# Antibody variants against a Streptomyces glyoxalase-like domain-containing protein

Target: MDISDDGPELAPEWRDAGHNVCGILRGHGVSAVAELFVRAGWRSDSSSWEGYEVQTRWCRVELDPLDRAETLLNGVVDPGRLDVLASLLSRFGVGFVLELYDESGGLLREVTG

Starting Fv, numbered sequentially along each chain: VH: EVQLVESGGGLVQPGGSLRLSCAASGFTFSKYDMSWVRQAPGKGLEWVSVIDNGGGTNYADSVKGRFTISRHNSKNTLYLQMNSLRAEDTAVYYCARAYNSSDVWGQGTTVTVSS VL: DIVMTQSPSFLSASVGDRVTITCRASQGAPTFFVAWYQQKPGKAPKLLIYAGSYLASGVPSRFSGSGSGTEFTLTISSLQPEDFATYYCQQGYNKSPFTFGQGTKLEIK

A model of the two together, with the target as the first chain:
Amino acid sequence: MDISDDGPELAPEWRDAGHNVCGILRGHGVSAVAELFVRAGWRSDSSSWEGYEVQTRWCRVELDPLDRAETLLNGVVDPGRLDVLASLLSRFGVGFVLELYDESGGLLREVTG
Amino acid sequence: EVQLVESGGGLVQPGGSLRLSCAASGFTFSKYDMSWVRQAPGKGLEWVSVIDNGGGTNYADSVKGRFTISRHNSKNTLYLQMNSLRAEDTAVYYCARAYNSSDVWGQGTTVTVSS
Amino acid sequence: DIVMTQSPSFLSASVGDRVTITCRASQGAPTFFVAWYQQKPGKAPKLLIYAGSYLASGVPSRFSGSGSGTEFTLTISSLQPEDFATYYCQQGYNKSPFTFGQGTKLEIK
Repeated sequence: MDISDDGPELAPEWRDAGHNVCGILRGHGVSAVAELFVRAGWRSDSSSWEGYEVQTRWCRVELDPLDRAETLLNGVVDPGRLDVLASLLSRFGVGFVLELYDESGGLLREVTG
Repeated sequence: EVQLVESGGGLVQPGGSLRLSCAASGFTFSKYDMSWVRQAPGKGLEWVSVIDNGGGTNYADSVKGRFTISRHNSKNTLYLQMNSLRAEDTAVYYCARAYNSSDVWGQGTTVTVSS
Repeated sequence: DIVMTQSPSFLSASVGDRVTITCRASQGAPTFFVAWYQQKPGKAPKLLIYAGSYLASGVPSRFSGSGSGTEFTLTISSLQPEDFATYYCQQGYNKSPFTFGQGTKLEIK
């Protein structure tokens, strides 16, 4: 099932930024996670019939299935708002591990919920 | 059944060219990144190139400017054009379905570059 | 490029042993882009572990992956005769140049 919705797009200052955030989301499949982001007011586009791209003004991530109850998250986030993303995932009731990293792959922060 | 089948390997002289093909089946080819990985006789795995589902490409430094990865999504086929071949390009070349990891591999096609 | 260095390069062990193979990255590698492969002679590599610690479909639960930052490990909790193979780690950060470790050849006594 496609989960698609209008919503805010990533702000211009982040559109050319390389990916700096990745994570694993547990307890829900990829379409259920995309729906939770849409309910939170994020834009969603199908990136394939197996995955989604969700975004708001400070974060744009691809959501890809790993198995039935796990989702890979990968994309760009305003580094100053990583805790906002983590709080949102906590409110979704999703288990998670997020890694924030620099352009060389150096780990800057790890947040678990 | 997900399958990848390589072809086009063979014996070629230094400076020559070969084009490898990889036929994909059993999945929606256009939705996946695809890669080439090679293994010289008795050696480890060496990544060669990747092409994403939108056509973006990247290459190992050892092959930049000589090799070109491409795909034809309606034919479910991945290609590797290899030019200016050198003896050190001798290897088994594997086609792999890739994004975060290479979960499906072909059985490989052998390229031998020798005078 | 991130250089992945495996240790040991060669390992001989008995059935039932716990085996650990270590891969060190030249700089930090995002955990969820680290994978492990098994390759038997004359065969293509087979994915064992993806996204750092996730078991690929059909892989026995005696295999596990762990680690973060610059050090990652593959563990076989109770070695079986069919585990004779060469093992490779890989990092594949964000479609940047992927790099493999040099491999660890595991022989069963």

None of these antibodies has been made or assayed, so all structures and binding effects are predictions.

## Variant 1

Q: What does changing VL alanine 51 to proline, in CDR-L2, do?

A: Predicted binding is about the same, so the starting design remains the template. Unlike alanine, proline rests against target Leu66 and Leu72, but VL Thr31 loses a backbone hydrogen bond to target Glu99. Gains and losses may cancel.

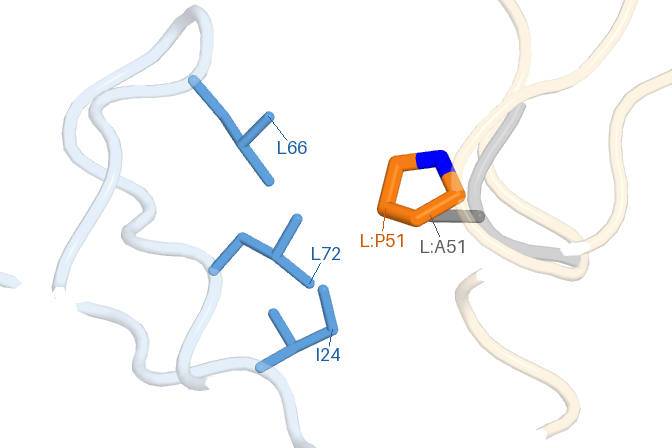
VL alanine 51 to proline near target Ile24, Leu66 and Leu72, with the old side chain gray, the new orange and target residues blue. Only one of the repeated predictions is pictured each time, with dashes for its possible hydrogen bonds; the discussion ignores those that don't recur across predictions.

## Variant 2

Q: How does VL tyrosine 93 to alanine, in CDR-L3, fare?

A: It is predicted to boost binding and becomes the template. Alanine keeps contact with target Tyr101 but gives up hydrogen bonds to the target's His19 and Asp102 backbone. Removing the ring may let CDR-L1 settle: the backbones of VL Gly28 and Phe32 now bond to target Leu107 and Glu99, respectively.

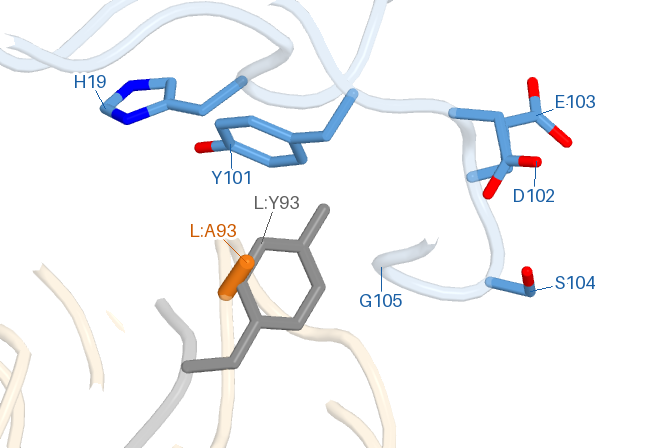
VL tyrosine 93 to alanine near target His19, Tyr101, Asp102 and Gly105.

## Variant 3

Q: What follows from VL phenylalanine 33 to methionine, asparagine 94 to proline and serine 96 to leucine?

A: The modelled interface deteriorates, and the template stays. VL Met33 keeps target Cys22 but trades Asn74 and Tyr101 for Leu72; the other two positions contribute little contact before or after. The antibody shifts and loses both newly gained backbone bonds, though no single change can be blamed.

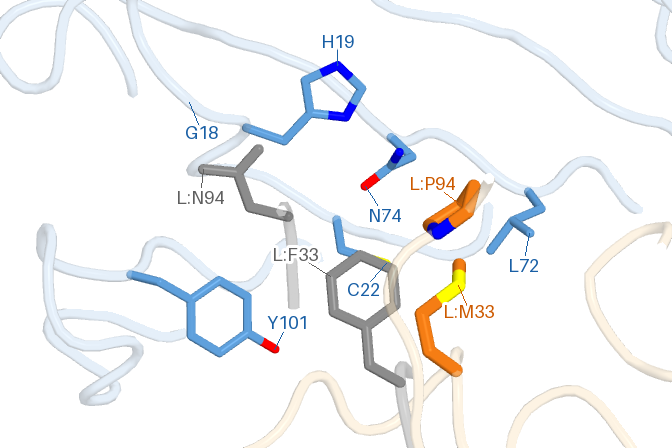
VL phenylalanine 33 to methionine and asparagine 94 to proline near target His19, Cys22, Leu72 and Tyr101.

## Variant 4

Q: What about VL proline 30 to arginine, phenylalanine 32 to leucine and asparagine 94 to glutamate?

A: This is expected to be a much weaker binder, with no reliable placement on the target. In the template, VL Pro30 lies against target Tyr101, while VL Phe32 covers target Cys22, Gly23, Ile24, Val97 and Glu99. Leucine may underfill that largely nonpolar patch, but its effect is not isolated.

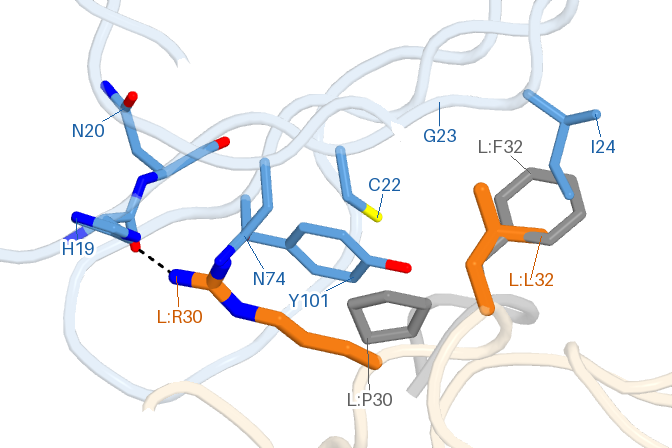
VL phenylalanine 32 to leucine and proline 30 to arginine near target Cys22, Ile24 and Tyr101.

## Variant 5

Q: Does VH lysine 31 to arginine, in CDR-H1, matter?

A: Predicted binding hardly moves, and the template stays. Lysine sits against target Ser47 and Ser48, while arginine, also long and positive, only brushes Ser46 through Ser48.

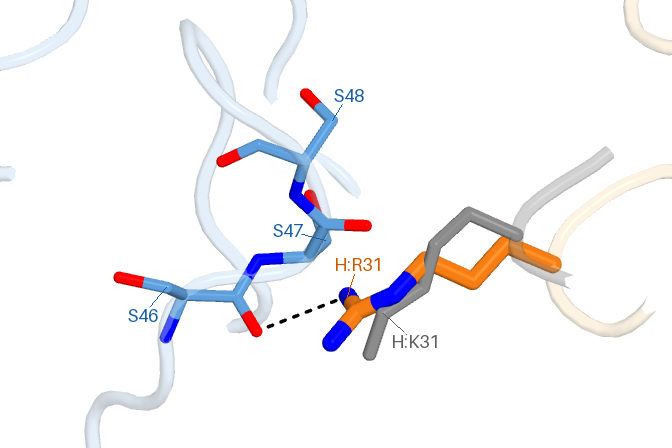
VH lysine 31 to arginine near target Ser46, Ser47 and Ser48.

## Variant 6

Q: What happens with VH threonine 28 to asparagine, VL threonine 31 to histidine and VL phenylalanine 32 to aspartate?

A: Together they are predicted to diminish binding sharply, leaving no dependable pose. VH Thr28 has no stable contact to lose, but VL Thr31 hydrogen-bonds to target Glu99. VL Asp32 would put negative charge beside that glutamate and on nonpolar surface, a plausible but unisolated cause.

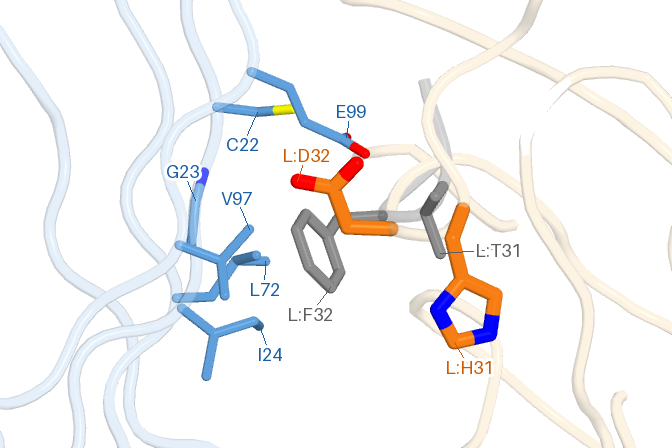
VL phenylalanine 32 to aspartate and threonine 31 to histidine, overlaid on the template's pose near target Ile24, Val97 and Glu99.

## Variant 7

Q: What is the effect of VL glycine 28 to phenylalanine, in CDR-L1?

A: The modelled interface deteriorates greatly, and the antibody's position becomes uncertain. Glycine makes a backbone-to-backbone hydrogen bond with target Leu107, a close approach that a bulky ring probably obstructs.

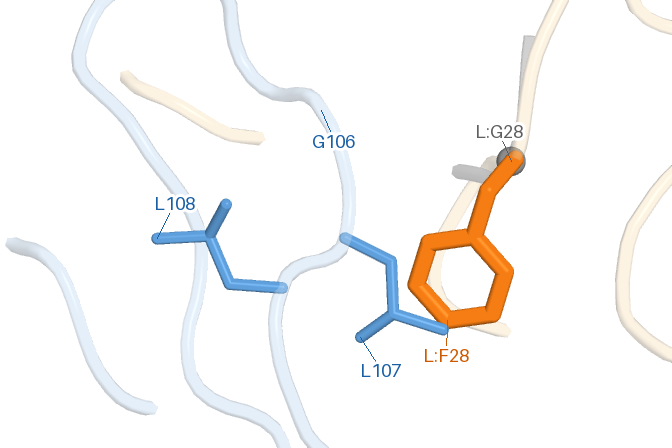
VL glycine 28 to phenylalanine, overlaid on the template's pose near target Gly106, Leu107 and Leu108.

## Variant 8

Q: How do VH lysine 31 to arginine, VH alanine 98 to leucine and VL phenylalanine 33 to leucine combine?

A: The result is expected to be a stronger binder and becomes the template. VH Arg31 bonds to the target's Ser48 backbone and meets Trp49. VH position 98, in CDR-H3, still has no lasting contact. The smaller VL Leu33 keeps target Cys22 and Tyr101 while releasing Asn74. Arginine alone made little difference earlier, which points tentatively to one or both leucines.

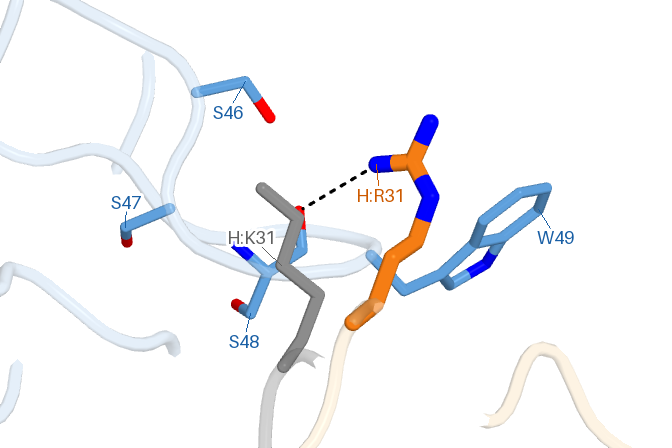
VH lysine 31 to arginine near target Ser48 and Trp49.

## Variant 9

Q: What if VH arginine 31 is changed back to lysine?

A: The modelled interface is about as good, and arginine stays in the template. Lysine loses the bond to target Ser48 and merely grazes that loop, so the bond seems to count for little.

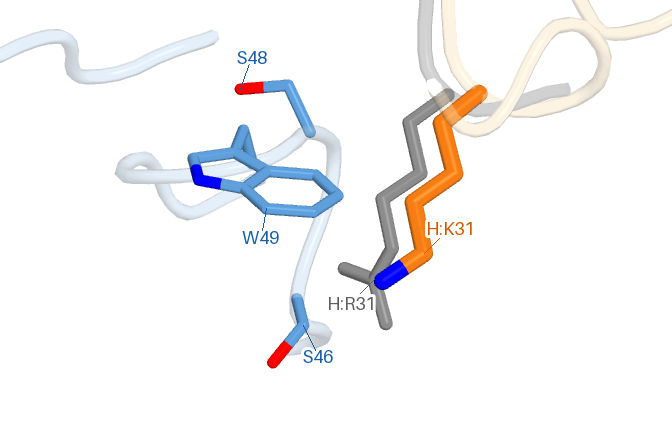
VH arginine 31 to lysine near target Ser46, Ser48 and Trp49.

## Variant 10

Q: What does VH serine 102 to proline, in CDR-H3, do?

A: The modelled interface improves, making this the template. Neither residue holds a contact with the target, but VH Asn100 now lies against target Leu72 and hydrogen-bonds to Asn74. Proline restricts the backbone and may hold the loop in a suitable shape.

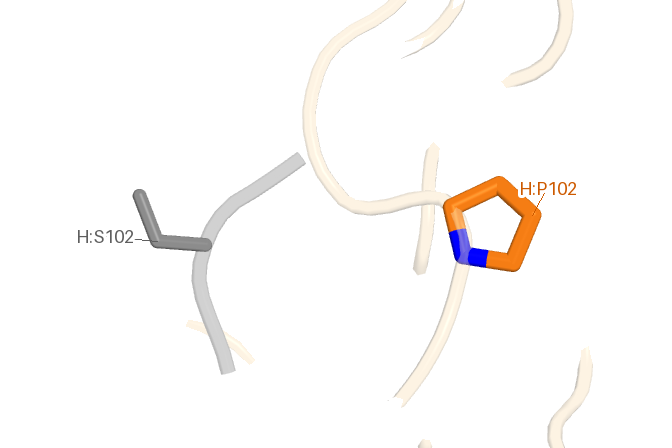
VH serine 102 to proline, with the old binder overlaid on the new pose and no target residue close enough to draw.

## Variant 11

Q: How do VH tyrosine 99 to tryptophan, VL leucine 33 to aspartate and VL alanine 93 to proline fare?

A: They are predicted to diminish binding greatly. VH Trp99 preserves contact with target Asp64, and VL Pro93 adds contact with target Tyr101 and Gly105. VL Asp33, however, only skims target Cys22 and Tyr101, where leucine fits closely. Charge on this nonpolar site is a likely, though unproven, cause.

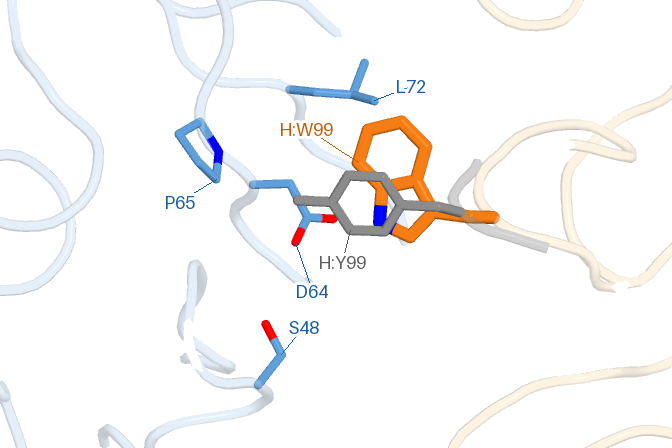
VH tyrosine 99 to tryptophan near target Asp64, Pro65 and Leu72.

## Variant 12

Q: What comes of VH tyrosine 99 to isoleucine, VH asparagine 100 to glycine and VL proline 30 to glycine?

A: A weaker binder is expected. The pose moves, and the two CDR-H3 positions lose their hold on target Asp64, Leu72 and Asn74. VL Gly30 swaps proline's packing against target Glu99 and Tyr101 for a backbone bond to Gly105, apparently too little compensation.

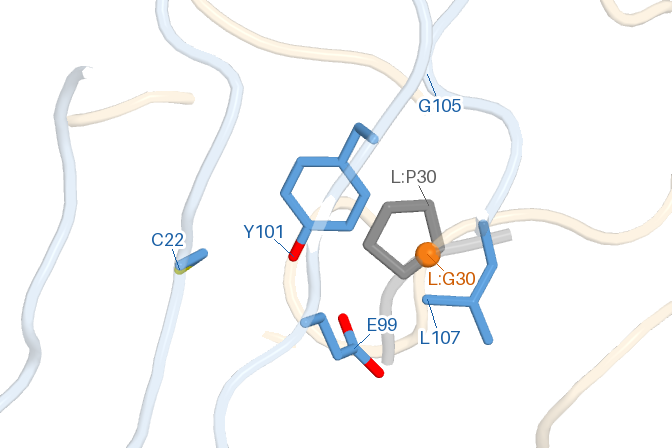
VL proline 30 to glycine near target Glu99, Tyr101 and Gly105.

## Variant 13

Q: What about VL lysine 95 to isoleucine, in CDR-L3?

A: Predicted binding diminishes sharply. Lysine lies against target His19, whereas the shorter, branched isoleucine only brushes target Asn74. VL Pro30 also loses target Glu99. Reach may matter, though these contacts do not fully explain so large a drop.

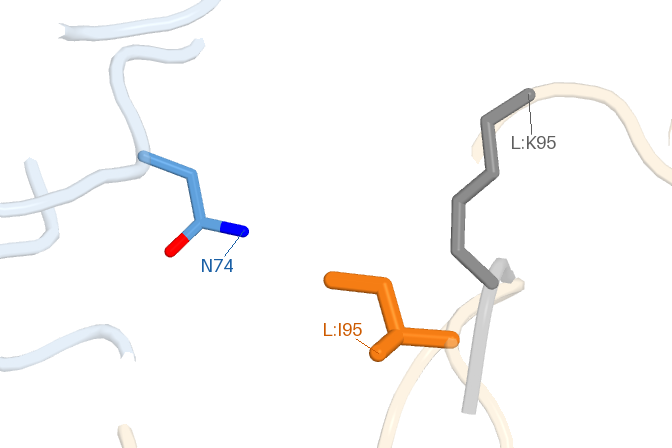
VL lysine 95 to isoleucine near target Asn74, with the old binder overlaid on the new pose.

## Variant 14

Q: What happens on returning VL leucine 33 to phenylalanine?

A: The modelled interface deteriorates markedly. The ring keeps target Cys22 and Tyr101 and adds Asn74, but VL Pro30 loses target Glu99. The extra bulk may unsettle CDR-L1, and the result supports a role for this leucine in variant 8.

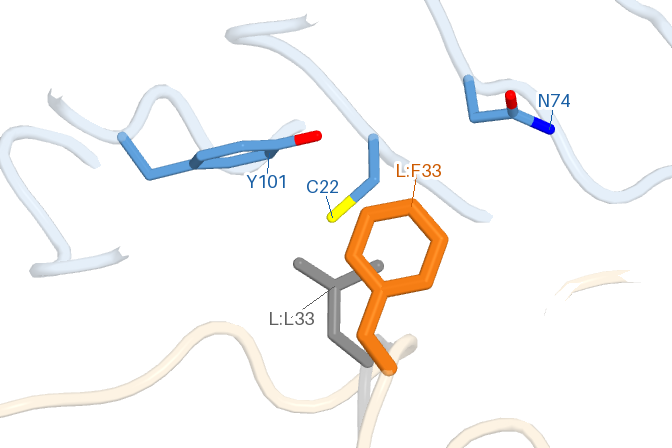
VL leucine 33 to phenylalanine near target Cys22, Asn74 and Tyr101.

## Variant 15

Q: What is the effect of VH arginine 31 to lysine, tyrosine 99 to threonine and asparagine 100 to alanine?

A: They are predicted to diminish binding. VH Lys31 bonds to the target's Ser46 backbone, but VH Thr99 loses target Asp64, and VH Ala100 cannot make asparagine's bond to target Asn74. Since the lysine swap was neutral earlier, the CDR-H3 changes are the likelier cause.

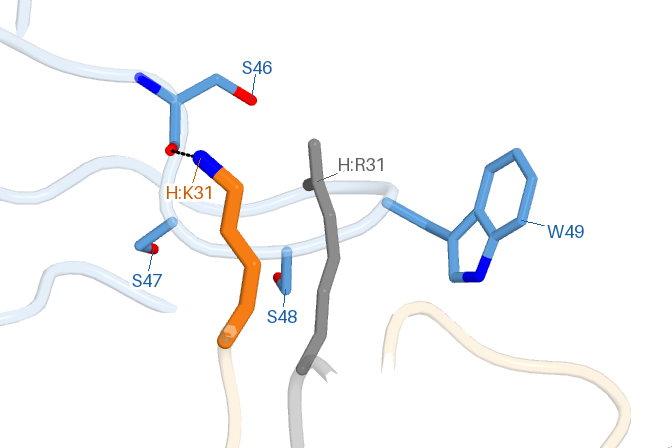
VH arginine 31 to lysine near target Ser46, Ser47 and Ser48.

## Variant 16

Q: How does VL glycine 28 to phenylalanine fare on the current template?

A: A far weaker binder is again expected. The ring rests on target Tyr101 and Leu107 in place of glycine's backbone bond. The antibody shifts, costing VH Tyr99 its contact with target Asp64 and VH Asn100 its bond to target Asn74.

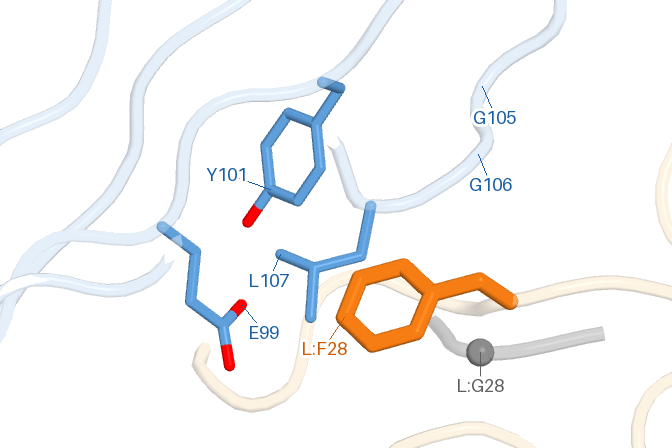
VL glycine 28 to phenylalanine near target Tyr101, Gly106 and Leu107.

## Variant 17

Q: What does VL leucine 33 to tryptophan do?

A: The modelled interface deteriorates severely. Tryptophan adds contact with target Asn74 and a hydrogen bond to Tyr101. Yet VH Asn100 loses its bond to target Asn74, and VL Pro30 and Lys95 lose target Glu99 and His19, respectively. As with phenylalanine, crowding is a likely reason.

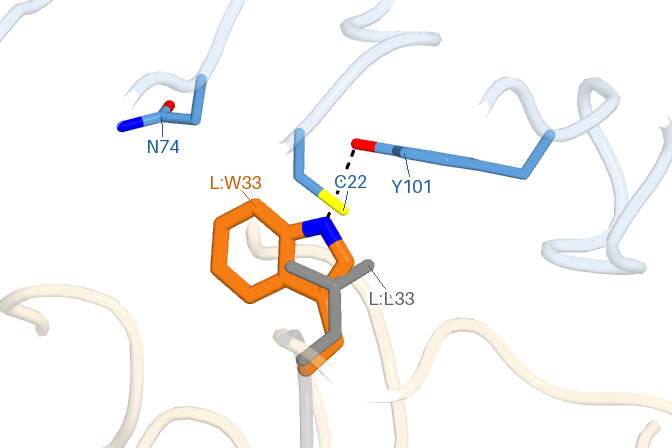
VL leucine 33 to tryptophan near target Cys22, Asn74 and Tyr101.

## What the target wants

Variant 10 is the best design, expected to be a much stronger binder than the start. It carries VH Arg31, Leu98 and Pro102, with VL Leu33 and Ala93.

Its sequence: VH: EVQLVESGGGLVQPGGSLRLSCAASGFTFSRYDMSWVRQAPGKGLEWVSVIDNGGGTNYADSVKGRFTISRHNSKNTLYLQMNSLRAEDTAVYYCARLYNSPDVWGQGTTVTVSS VL: DIVMTQSPSFLSASVGDRVTITCRASQGAPTFLVAWYQQKPGKAPKLLIYAGSYLASGVPSRFSGSGSGTEFTLTISSLQPEDFATYYCQQGANKSPFTFGQGTKLEIK

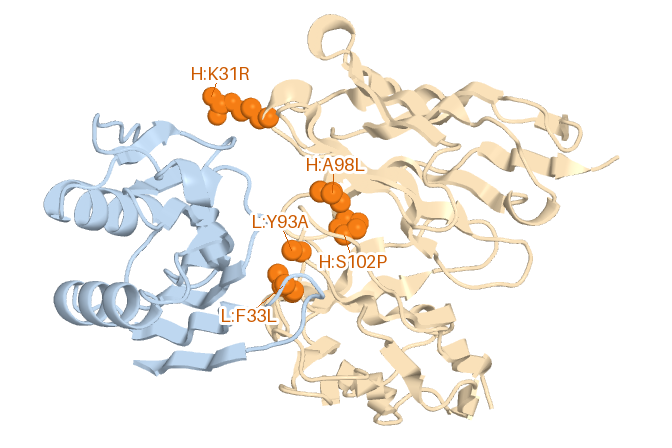
The final complex, with the target pale blue, the antibody pale orange and side chains that differ from the start as orange spheres.

The predictions favor an interface centered on CDR-L1. VL Gly28 allows a backbone bond to target Leu107, VL Pro30 and Thr31 engage target Glu99, and aromatic VL Phe32 covers the patch around target Ile24 and Val97. A medium-sized nonpolar residue, VL Leu33, suits target Cys22 and Tyr101.

Around this core, they favor small Ala93 and long Lys95 in VL. In VH, they favor aromatic Tyr99 against target Asp64 and polar Asn100 at target Asn74, apparently supported by Pro102. VH position 31 accepts lysine or arginine.

They disfavor bulk at VL 28, aromatic rings at VL 33 and isoleucine at VL 95. Combined changes also argue, less firmly, against aspartate at VL 32 or 33 and against shrinking VH 99 and 100.